# Reshaping a minibinder against a lipocalin-like protein

Our target is a lipocalin-like protein from the Flavobacteriaceae, possibly just one domain of it. The site combines strands, loops and a helix, with nonpolar side chains lying among charged ones.

Here is the target: MRKTTFIILITMIFNSVNGKNLSGTWLMIKDGATYGKPMFIEFKNDQILHYDISEQSKNGALEKKLVYSEKFSETKNEFVNENRIRLYRMGKTHTVISETEFKIENTEFATDYERIEPTKTDLTKTEIEESKFNVEWNNEKIRFVFNKDFSSPTIQEINKRMKREGRKMILENLNGTYFGAIYDNGIREILIPIREISAEKITLYGFPKKPYEITTN

And here is our starting minibinder, 65 residues long: GFLEELKSYDISNMSLMEIFDLLQDLKRKYPDDAIRDRDDIARYLFENINFIVFIILVLVLDPNS

Predicted starting complex, target first:
């Protein structure tokens, strides 16, 4: 009785910790969405595998490189929702008090990761690149083709005021997941994963909200 | 601040140029917020305007643009 109860309790505790779905690739949200150089993590066994992503693609193909790993069982974490996990880290914060004195404190930092999956599509890369997409915004229609400048008088005026070349959405991919990328002066500023691409629409991950649709044609 | 004032507008019913002008005005009014809170502002825009409009406008938040 007592040994069976203890085994059941250990099993319930273990299953509770492992009862969350950790499958798939998880994209760093806080840093990645803003700077165009996101980090990815994957969970395999008791490991959290951290990947860097190439700064630029070659013909749209991105590469990931394992940077380090750590034990999941030794990492404080919480699920924000079923598709978003928060990992906690301890670090040291230096606070300047005077010219000759500063304070060192242990500080807890949190990083969020959002699950992404291979882009759902029946189209080949070439078919996606040749597709003409339309976005309507308050009766203004904006047409784009991946890797080509957006077409709109309003966009031309904005580019003039910003003193920049035409804006374009670059199609990139990593292991079956397509991304829309924006570059400025050779530096990727934005990298947004795409949930689904069809002849009818593009669906994004809304982070953490509902999917976002862009109609075609 | 920047984000609090931005949220006071009904941007889903504004034209692309109106949103662009608003963001330029807020960046001028709250330049430190535009840098410090860039991620939160971008996330708010991404959630409240369509993907292409967001992509067009994101550089407005760049401190060097």
């Amino acid at each position: 009785m007592r040994k069976t109860t203890f085994i059941i309790l250990i099993t319930m505790i273990f299953n509770s910790v492992n009862g969350k779905n950790l499958s798939g690739t998880w994209l760093m949200i806080k840093d990645g969405a803003t700077y165009g150089k996101p980090m990815f993590i994957e969970f395999k066994n008791d490991q959290i595998l951290h990947y860097d992503i190439s700064e630029q693609s070659k013909n749209g193909a991105l590469e990931k490189k394992l940077v380090y790993s750590e034990k999941f069982s030794e990492t404080k974490n919480e699920f924000v929702n079923e598709n978003r996990i928060r990992l906690y880290r301890m670090g040291k914060t230096h606070t300047v008090i005077s010219e000759t004195e500063f304070k060192i404190e242990n500080t807890e930092f949190a990083t969020d990761y959002e699950r992404i999956e291979p882009t759902k599509t029946d189209l080949t890369k070439t078919e996606i690149e040749e597709s003409k997409f339309n976005v309507e915004w308050n009766n203004e229609k904006i047409r784009f083709v991946f890797n080509k400048d957006f077409s709109s008088p309003t966009i031309q005026e904005i580019n003039k005021r910003m003193k920049r070349e035409g804006r374009k959405m670059i199609l990139e991919n990593l292991n079956g997941t397509y991304f829309g990328a924006i570059y400025d002066n050779g530096i990727r500023e934005i990298l947004i994963p795409i949930r689904e691409i069809s002849a009818e629409k593009i669906t994004l991950y809304g982070f953490p909200k509902k999917p976002y649709e862009i109609t075609t044609n | 601040g920047f984000l609090e004032e931005l949220k006071s507008y009904d941007i889903s019913n504004m034209s692309l140029m109106e949103i662009f002008d608003l963001l330029q005005d807020l960046k001028r009014k709250y330049p430190d917020d535009a840098i410090r809170d860039r991620d939160d502002i971008a996330r708010y825009l991404f959630e409240n305007i369509n993907f292409i409009v967001f992509i067009i406008l994101v550089l407005v938040l760049d401190p060097n643009s």

Every structure and change in binding I describe is predicted, not measured. Each candidate carries substitutions in the binder and is compared with the parent, the best design so far.

At the outset, the binder's second helix lies against the target's helix, around Ile158 and Arg161. Its fourth helix meets the target's Trp137, Phe150 and Ile192, among others.

## Leucine 16 to glutamine, isoleucine 55 to lysine

Probably, changing leucine 16 to glutamine and isoleucine 55 to lysine leaves the binder holding the target far less tightly. In the parent, Leu16 in helix 2 rests on the target's Thr154 and Ile158, while Ile55 in helix 4 meets Phe150, Arg167 and Ile182. The candidate has no reliable placement. Both substitutions bring polar groups to largely greasy surfaces, so either could be responsible.

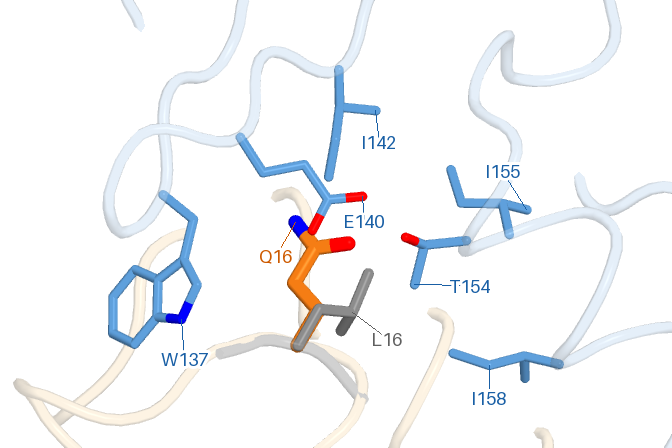
Leucine 16 to glutamine, overlaid on the parent's pose near Thr154 and Ile158, with the old side chain gray, the new orange and target residues blue. These views use one predicted model apiece and draw its polar contacts as dashes; the discussion ignores those that don't recur across predictions.

## Glutamate 47 to leucine, isoleucine 52 to tyrosine

When you put in glutamate 47 to leucine and isoleucine 52 to tyrosine, predicted affinity falls. Position 47, in helix 3, gives up its salt bridge to the target's Lys209. In helix 4, Tyr52 still touches the target's Val135 and Phe150 but loses Ile142 and Ile214. The ring may fit poorly, though we can't separate that from the lost charge pair.

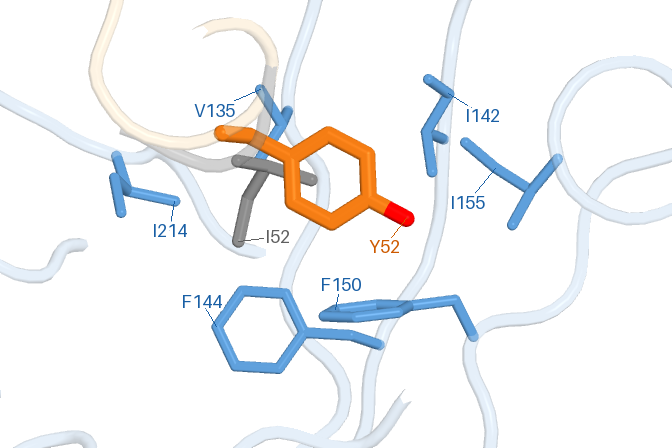
Isoleucine 52 to tyrosine, with the target's Val135, Ile142, Phe150 and Ile214.

## Leucine 16 to tryptophan, glutamate 47 to aspartate

When leucine 16 to tryptophan and glutamate 47 to aspartate enter the parent, modelled binding declines sharply. No trustworthy pose emerges. Tryptophan may be too bulky for leucine's place on the target's helix, and the shorter aspartate may struggle to reach the target's Lys209.

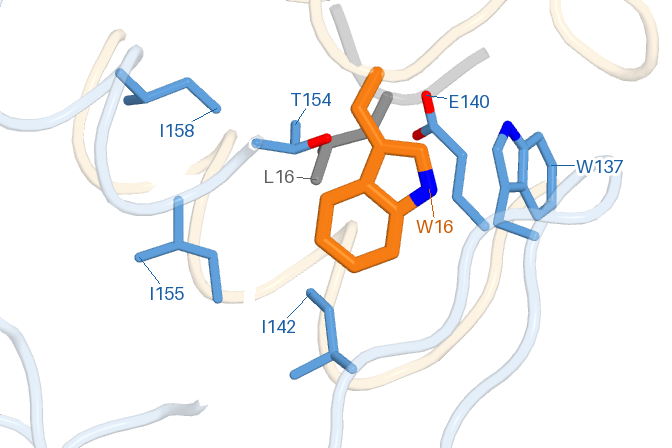
Leucine 16 to tryptophan, near the target's Trp137, Thr154 and Ile158.

## Methionine 17 to lysine

Next we evaluate methionine 17 to lysine, which helps predicted binding. From helix 2, methionine lies against the target's Thr154, Glu157, Ile158 and Arg161. Lysine gives that up and sits near Arg161, a like charge, which hardly explains a gain. The benefit may be indirect: the binder's Gln24 now hydrogen-bonds to Arg161, Ile55 makes a backbone hydrogen bond with Arg167, and Ile56 reaches Ile158. This becomes the parent.

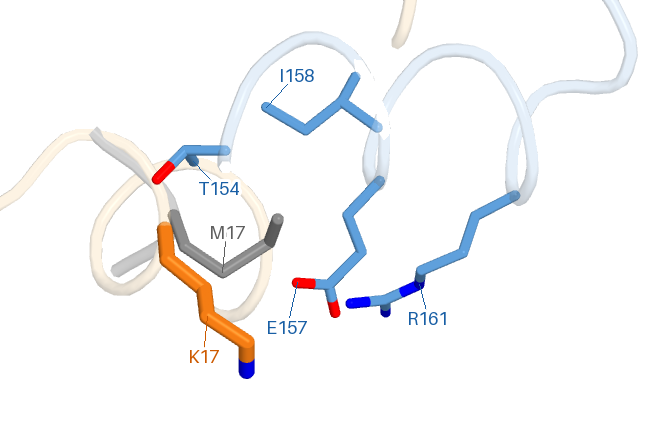
Methionine 17 to lysine, with the target's Thr154, Glu157, Ile158 and Arg161.

## Alanine 42 to proline, isoleucine 56 to leucine

If you change alanine 42 to proline and isoleucine 56 to leucine, computed binding goes down steeply. Position 42 has no lasting target contact either way, but proline could disrupt helix 3, and nearby Phe46 does lose the target's Tyr212. In helix 4, Leu56 keeps the target's Ile155 while trading Ile158 for Ile142 and Phe150. Either substitution might account for the drop.

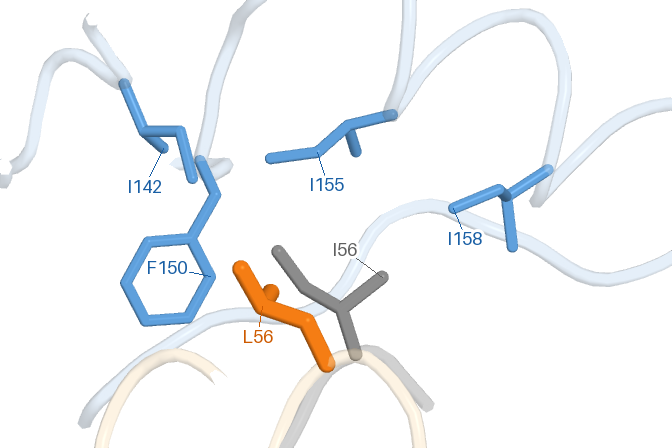
Isoleucine 56 to leucine, with the target's Ile142, Phe150, Ile155 and Ile158.

## Phenylalanine 20 to tyrosine

The phenylalanine 20 to tyrosine candidate is expected to lose much of its affinity. Phenylalanine, in helix 2, nestles against the target's Ile158, Arg161 and Met162; tyrosine keeps only Ile158. The binder's Leu16 also slips off Ile158, and Gln24 loses Arg161. Just a hydroxyl has been added, so I infer a snug, nonpolar fit here.

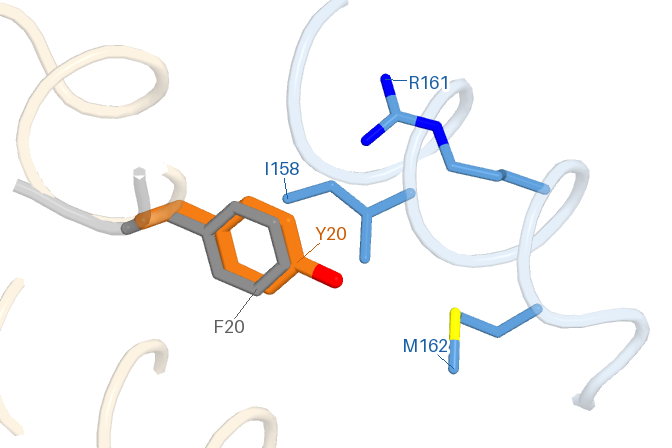
Phenylalanine 20 to tyrosine, with the target's Ile158, Arg161 and Met162.

## Valine 53 to glutamine, valine 60 to leucine

Changing valine 53 to glutamine and valine 60 to leucine probably leaves the binder much more loosely attached. Both sit in helix 4. Position 53 stays on the target's Trp137, while position 60, formerly just grazing Met162, reaches Ile155 and Ile158. But the pose shifts, and the binder's Ser12 and Met14 lose their backbone hydrogen bonds with Asn138. The new packing apparently can't compensate.

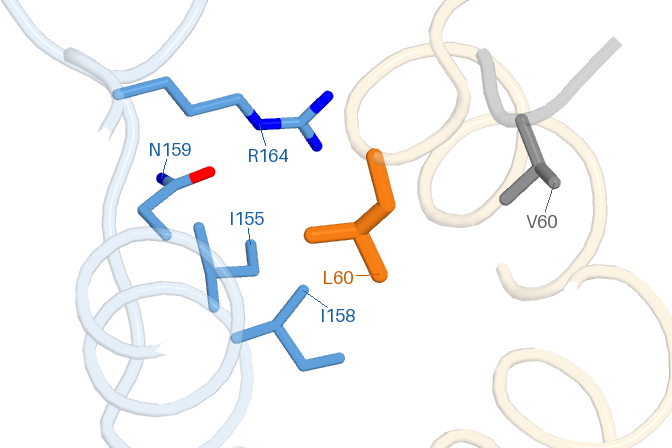
Valine 60 to leucine near the target's Ile155, Ile158 and Arg164, with the old binder overlaid on the new pose.

## Serine 15 to arginine

Put serine 15 to arginine into the binder, and predicted affinity falls a long way. This loop serine only brushes the target's Trp137, Asn138 and Glu140. Arginine gains a hydrogen bond to the Asn138 backbone, yet the binder's Leu16 loses Ile158 and Phe51 loses Met169. Serine often caps the start of a helix, so replacing it may unsettle helix 2.

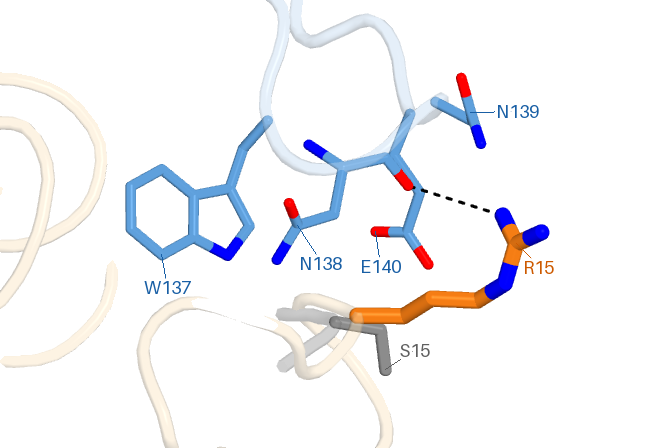
Serine 15 to arginine, beside the target's Trp137, Asn138 and Glu140.

## Asparagine 13 to lysine, isoleucine 49 to valine

With asparagine 13 to lysine and isoleucine 49 to valine introduced, modelled binding improves. Neither loop position changes partners: 13 skims the target's Asn138, and 49 leans on Trp137. Elsewhere, the binder's Asn50 gains a hydrogen bond to the Glu136 backbone, Ile55 meets Phe150, and Ile56 meets Arg167. Perhaps the smaller valine lets helix 4 settle, but neither substitution is tested alone. We carry both forward.

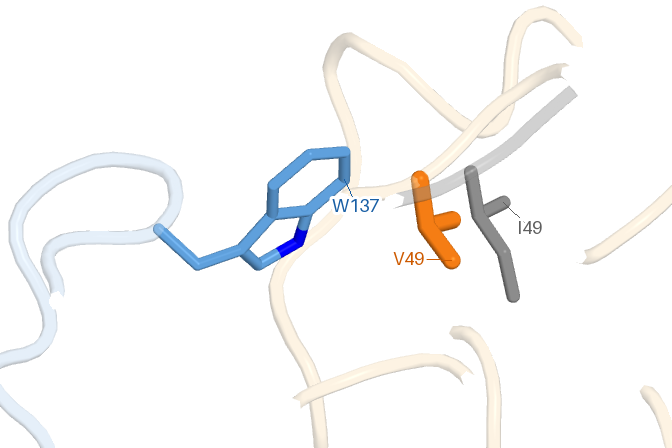
Isoleucine 49 to valine, against the target's Trp137.

## Serine 15 to arginine, alanine 42 to serine

We now evaluate serine 15 to arginine with alanine 42 to serine, which hurts predicted binding badly. This time arginine, like the serine it replaces, only skirts the target. Ser42 loses alanine's contact with the target's Ala33, and the binder's Asn50 loses its hydrogen bond. Since Arg15 was costly alone, it is the likelier cause.

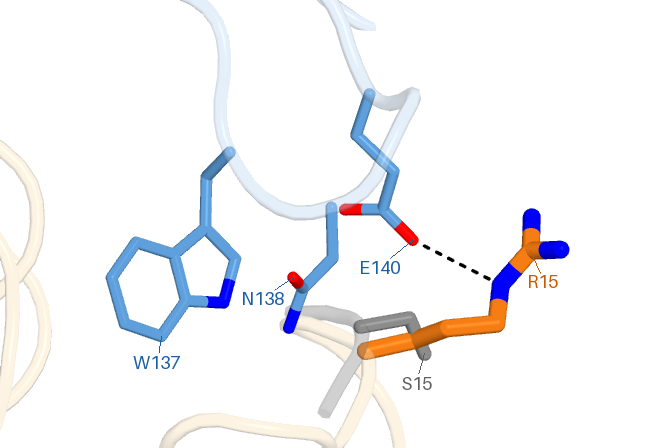
Serine 15 to arginine, near the target's Trp137, Asn138 and Glu140.

## Leucine 16 to tryptophan, glutamate 47 to proline

If you change leucine 16 to tryptophan and glutamate 47 to proline, expected binding plunges. In this parent, Leu16 lies on the target's Thr154 and Ile158, with a backbone hydrogen bond to Glu140, and Glu47 touches Pro208. The candidate can't be placed with confidence. Crowding at 16 and a distorted helix 3 are both plausible.

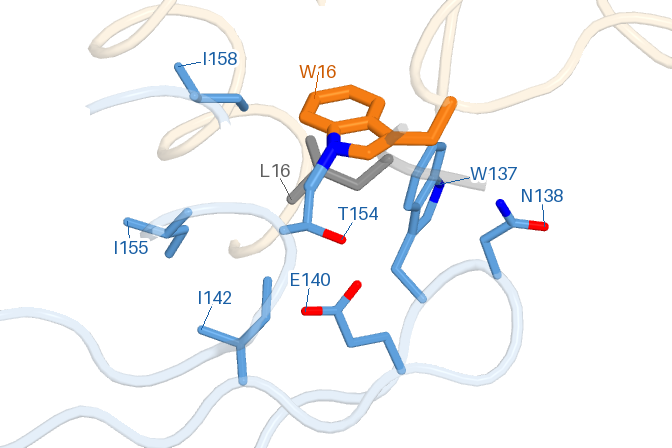
Leucine 16 to tryptophan, near the target's Glu140, Thr154 and Ile158.

## Aspartate 39 to asparagine

The aspartate 39 to asparagine candidate should, by prediction, keep about the parent's affinity. Aspartate, in helix 3, scarcely reaches the target's Ala33, and asparagine finds no consistent partner. The charge seems to matter little here, and we keep the parent.

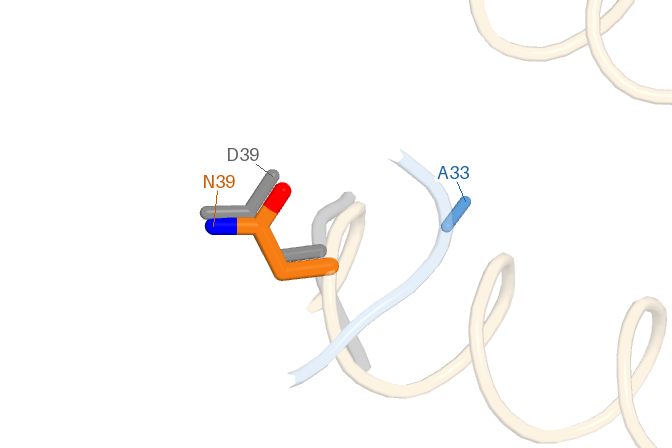
Aspartate 39 to asparagine, with the target's Ala33.

## Phenylalanine 46 to glutamate, leucine 59 to proline

Probably, phenylalanine 46 to glutamate with leucine 59 to proline leaves the binder holding on more tightly. In helix 3, packing against the target's Phe207 and Tyr212 gives way to a hydrogen bond with Tyr212. Late in helix 4, where proline may be easier to accommodate, position 59 keeps the target's Arg167 but releases Arg164. The binder's Asp62 loses its salt bridge to Arg164, while Leu16 gains Ile155, and Ile56 gains Phe150 and a backbone hydrogen bond with Arg164. We can't divide the credit, and both substitutions pass into the new parent.

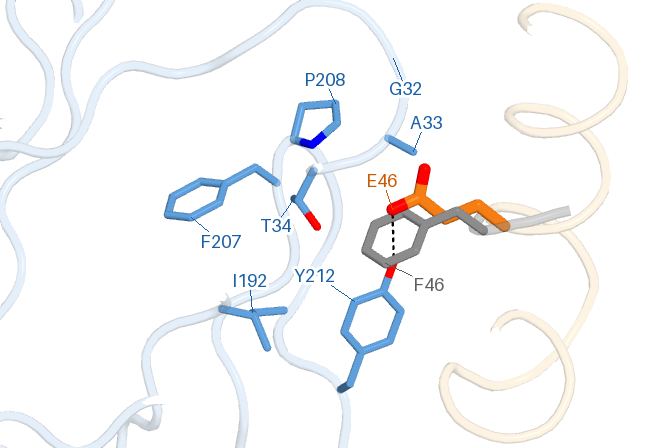
Phenylalanine 46 to glutamate, with the target's Phe207, Pro208 and Tyr212.

## Phenylalanine 51 to methionine, isoleucine 52 to valine

When you put in phenylalanine 51 to methionine and isoleucine 52 to valine, computed affinity roughly holds. In helix 4, Met51 keeps the target's Ile192, Leu204 and Tyr212 but loses Met169. Val52 keeps Val135, Ile142 and Phe150 but loses Ile214. This patch seems to tolerate somewhat smaller nonpolar side chains. The parent stays.

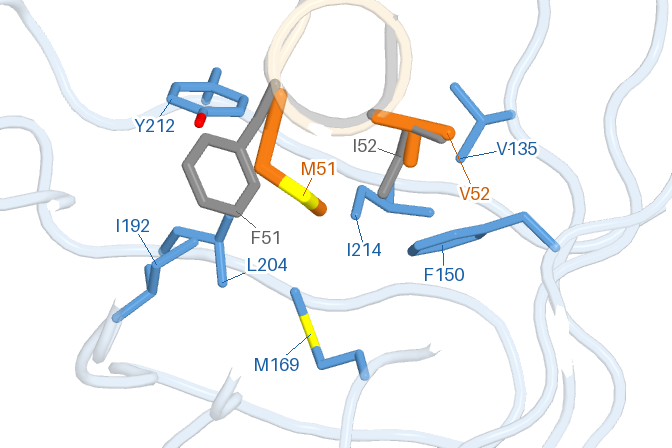
Phenylalanine 51 to methionine and isoleucine 52 to valine, with the target's Val135, Phe150, Met169, Ile192 and Ile214.

## Leucine 16 to aspartate, glutamate 47 to arginine

When leucine 16 to aspartate and glutamate 47 to arginine are introduced, predicted binding declines severely. Position 16 leaves the target's helix for Trp137, and position 47 leaves Lys209 to hydrogen-bond with the backbone of the target's Asp31. The binder's Ser12 and Met14 lose backbone hydrogen bonds too. Aspartate presumably suits the isoleucine surface poorly, and arginine may be repelled by Lys209.

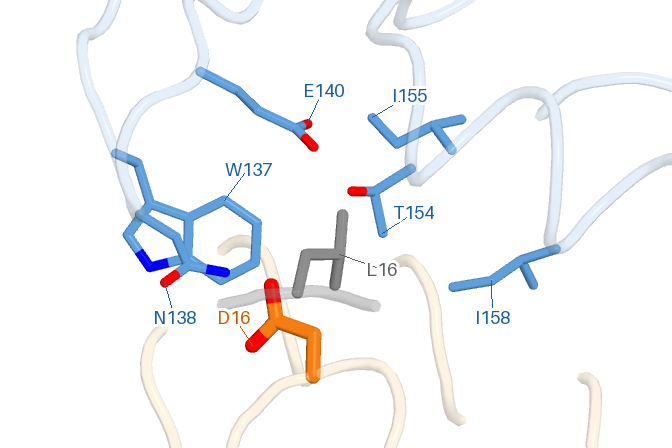
Leucine 16 to aspartate, with the target's Trp137, Thr154, Ile155 and Ile158.

## Phenylalanine 20 to leucine, asparagine 50 to isoleucine

We evaluate phenylalanine 20 to leucine with asparagine 50 to isoleucine, and the pair hurts modelled binding. Leu20 keeps the target's Ile158 and Arg161 but, like tyrosine earlier, misses Met162. In the loop before helix 4, Ile50 still touches the target's Trp137, but its side chain can't hydrogen-bond to the Glu136 backbone. Both losses may contribute.

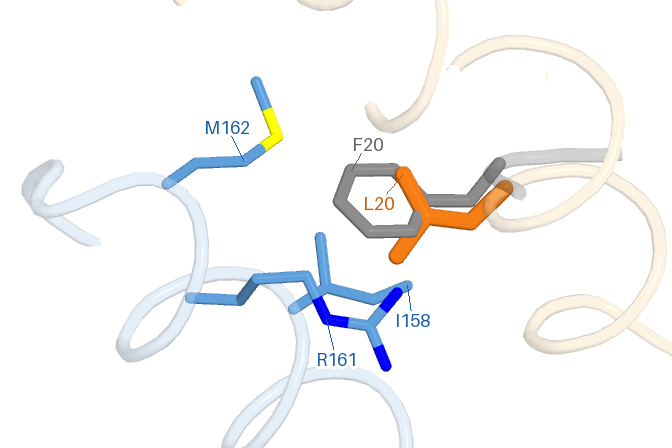
Phenylalanine 20 to leucine, with the target's Ile158, Arg161 and Met162.

## Leucine 16 to arginine, asparagine 50 to phenylalanine

If you change leucine 16 to arginine and asparagine 50 to phenylalanine, predicted binding goes far down. There is no dependable pose to inspect. Arginine would bring charge to the target's Ile155 and Ile158, and phenylalanine would forfeit the hydrogen bond to Glu136.

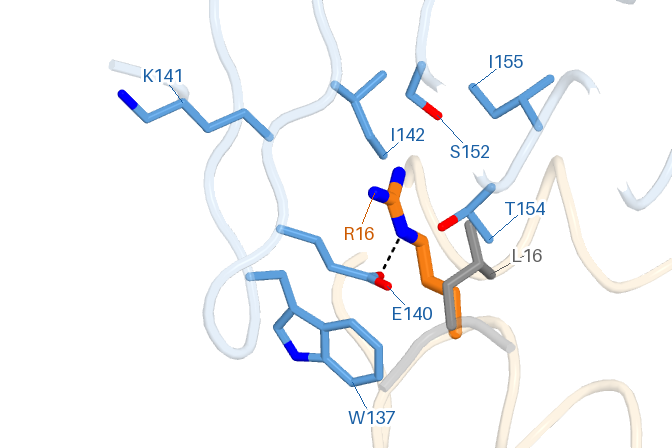
Leucine 16 to arginine, near the target's Trp137, Thr154 and Ile155.

## What this target wants from a binder

The best design carries Lys13, Lys17, Glu46, Val49 and Pro59. It is predicted to bind far better than the start, with a confidently modelled interface.

Here is its sequence: GFLEELKSYDISKMSLKEIFDLLQDLKRKYPDDAIRDRDDIARYLEENVNFIVFIILVPVLDPNS

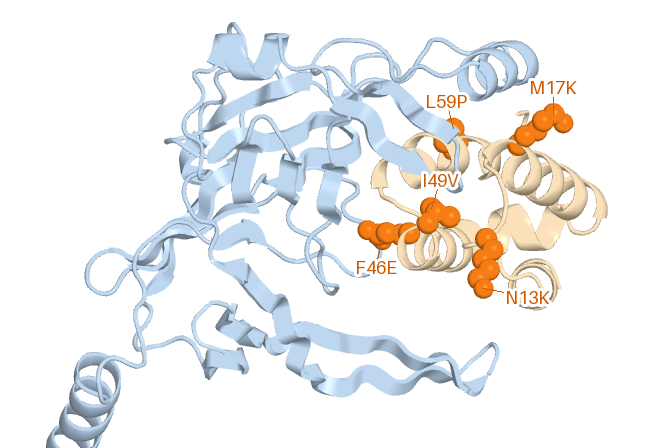
The final complex, with the target pale blue, the binder pale orange and the side chains that differ from the start as orange spheres.

Against the target's helix, the predictions favor well-fitted nonpolar side chains: the binder's Leu16, Phe20 and Ile56. Even a hydroxyl at 20 is costly. Every replacement of Leu16 fares far worse, although each comes with a second substitution.

Across the target's strands, they favor nonpolar residues at binder positions 51, 52 and 55, with some freedom in size at 51 and 52, and aliphatic ones at 19, 49 and 53 around the target's Trp137.

Around that core, the favored binder has lysine at 17, serine at 15 and polar contacts: Ser12 and Met14 through backbone bonds with the target's Asn138, Asp21 and Gln24 with Arg161, Glu46 with Tyr212, and Asn50 with Glu136.

The predictions argue against arginine at 15 and tyrosine at 20. More tentatively, they discourage charge or bulk at 16, proline at 42 or 47, and nonpolar replacements for Asn50.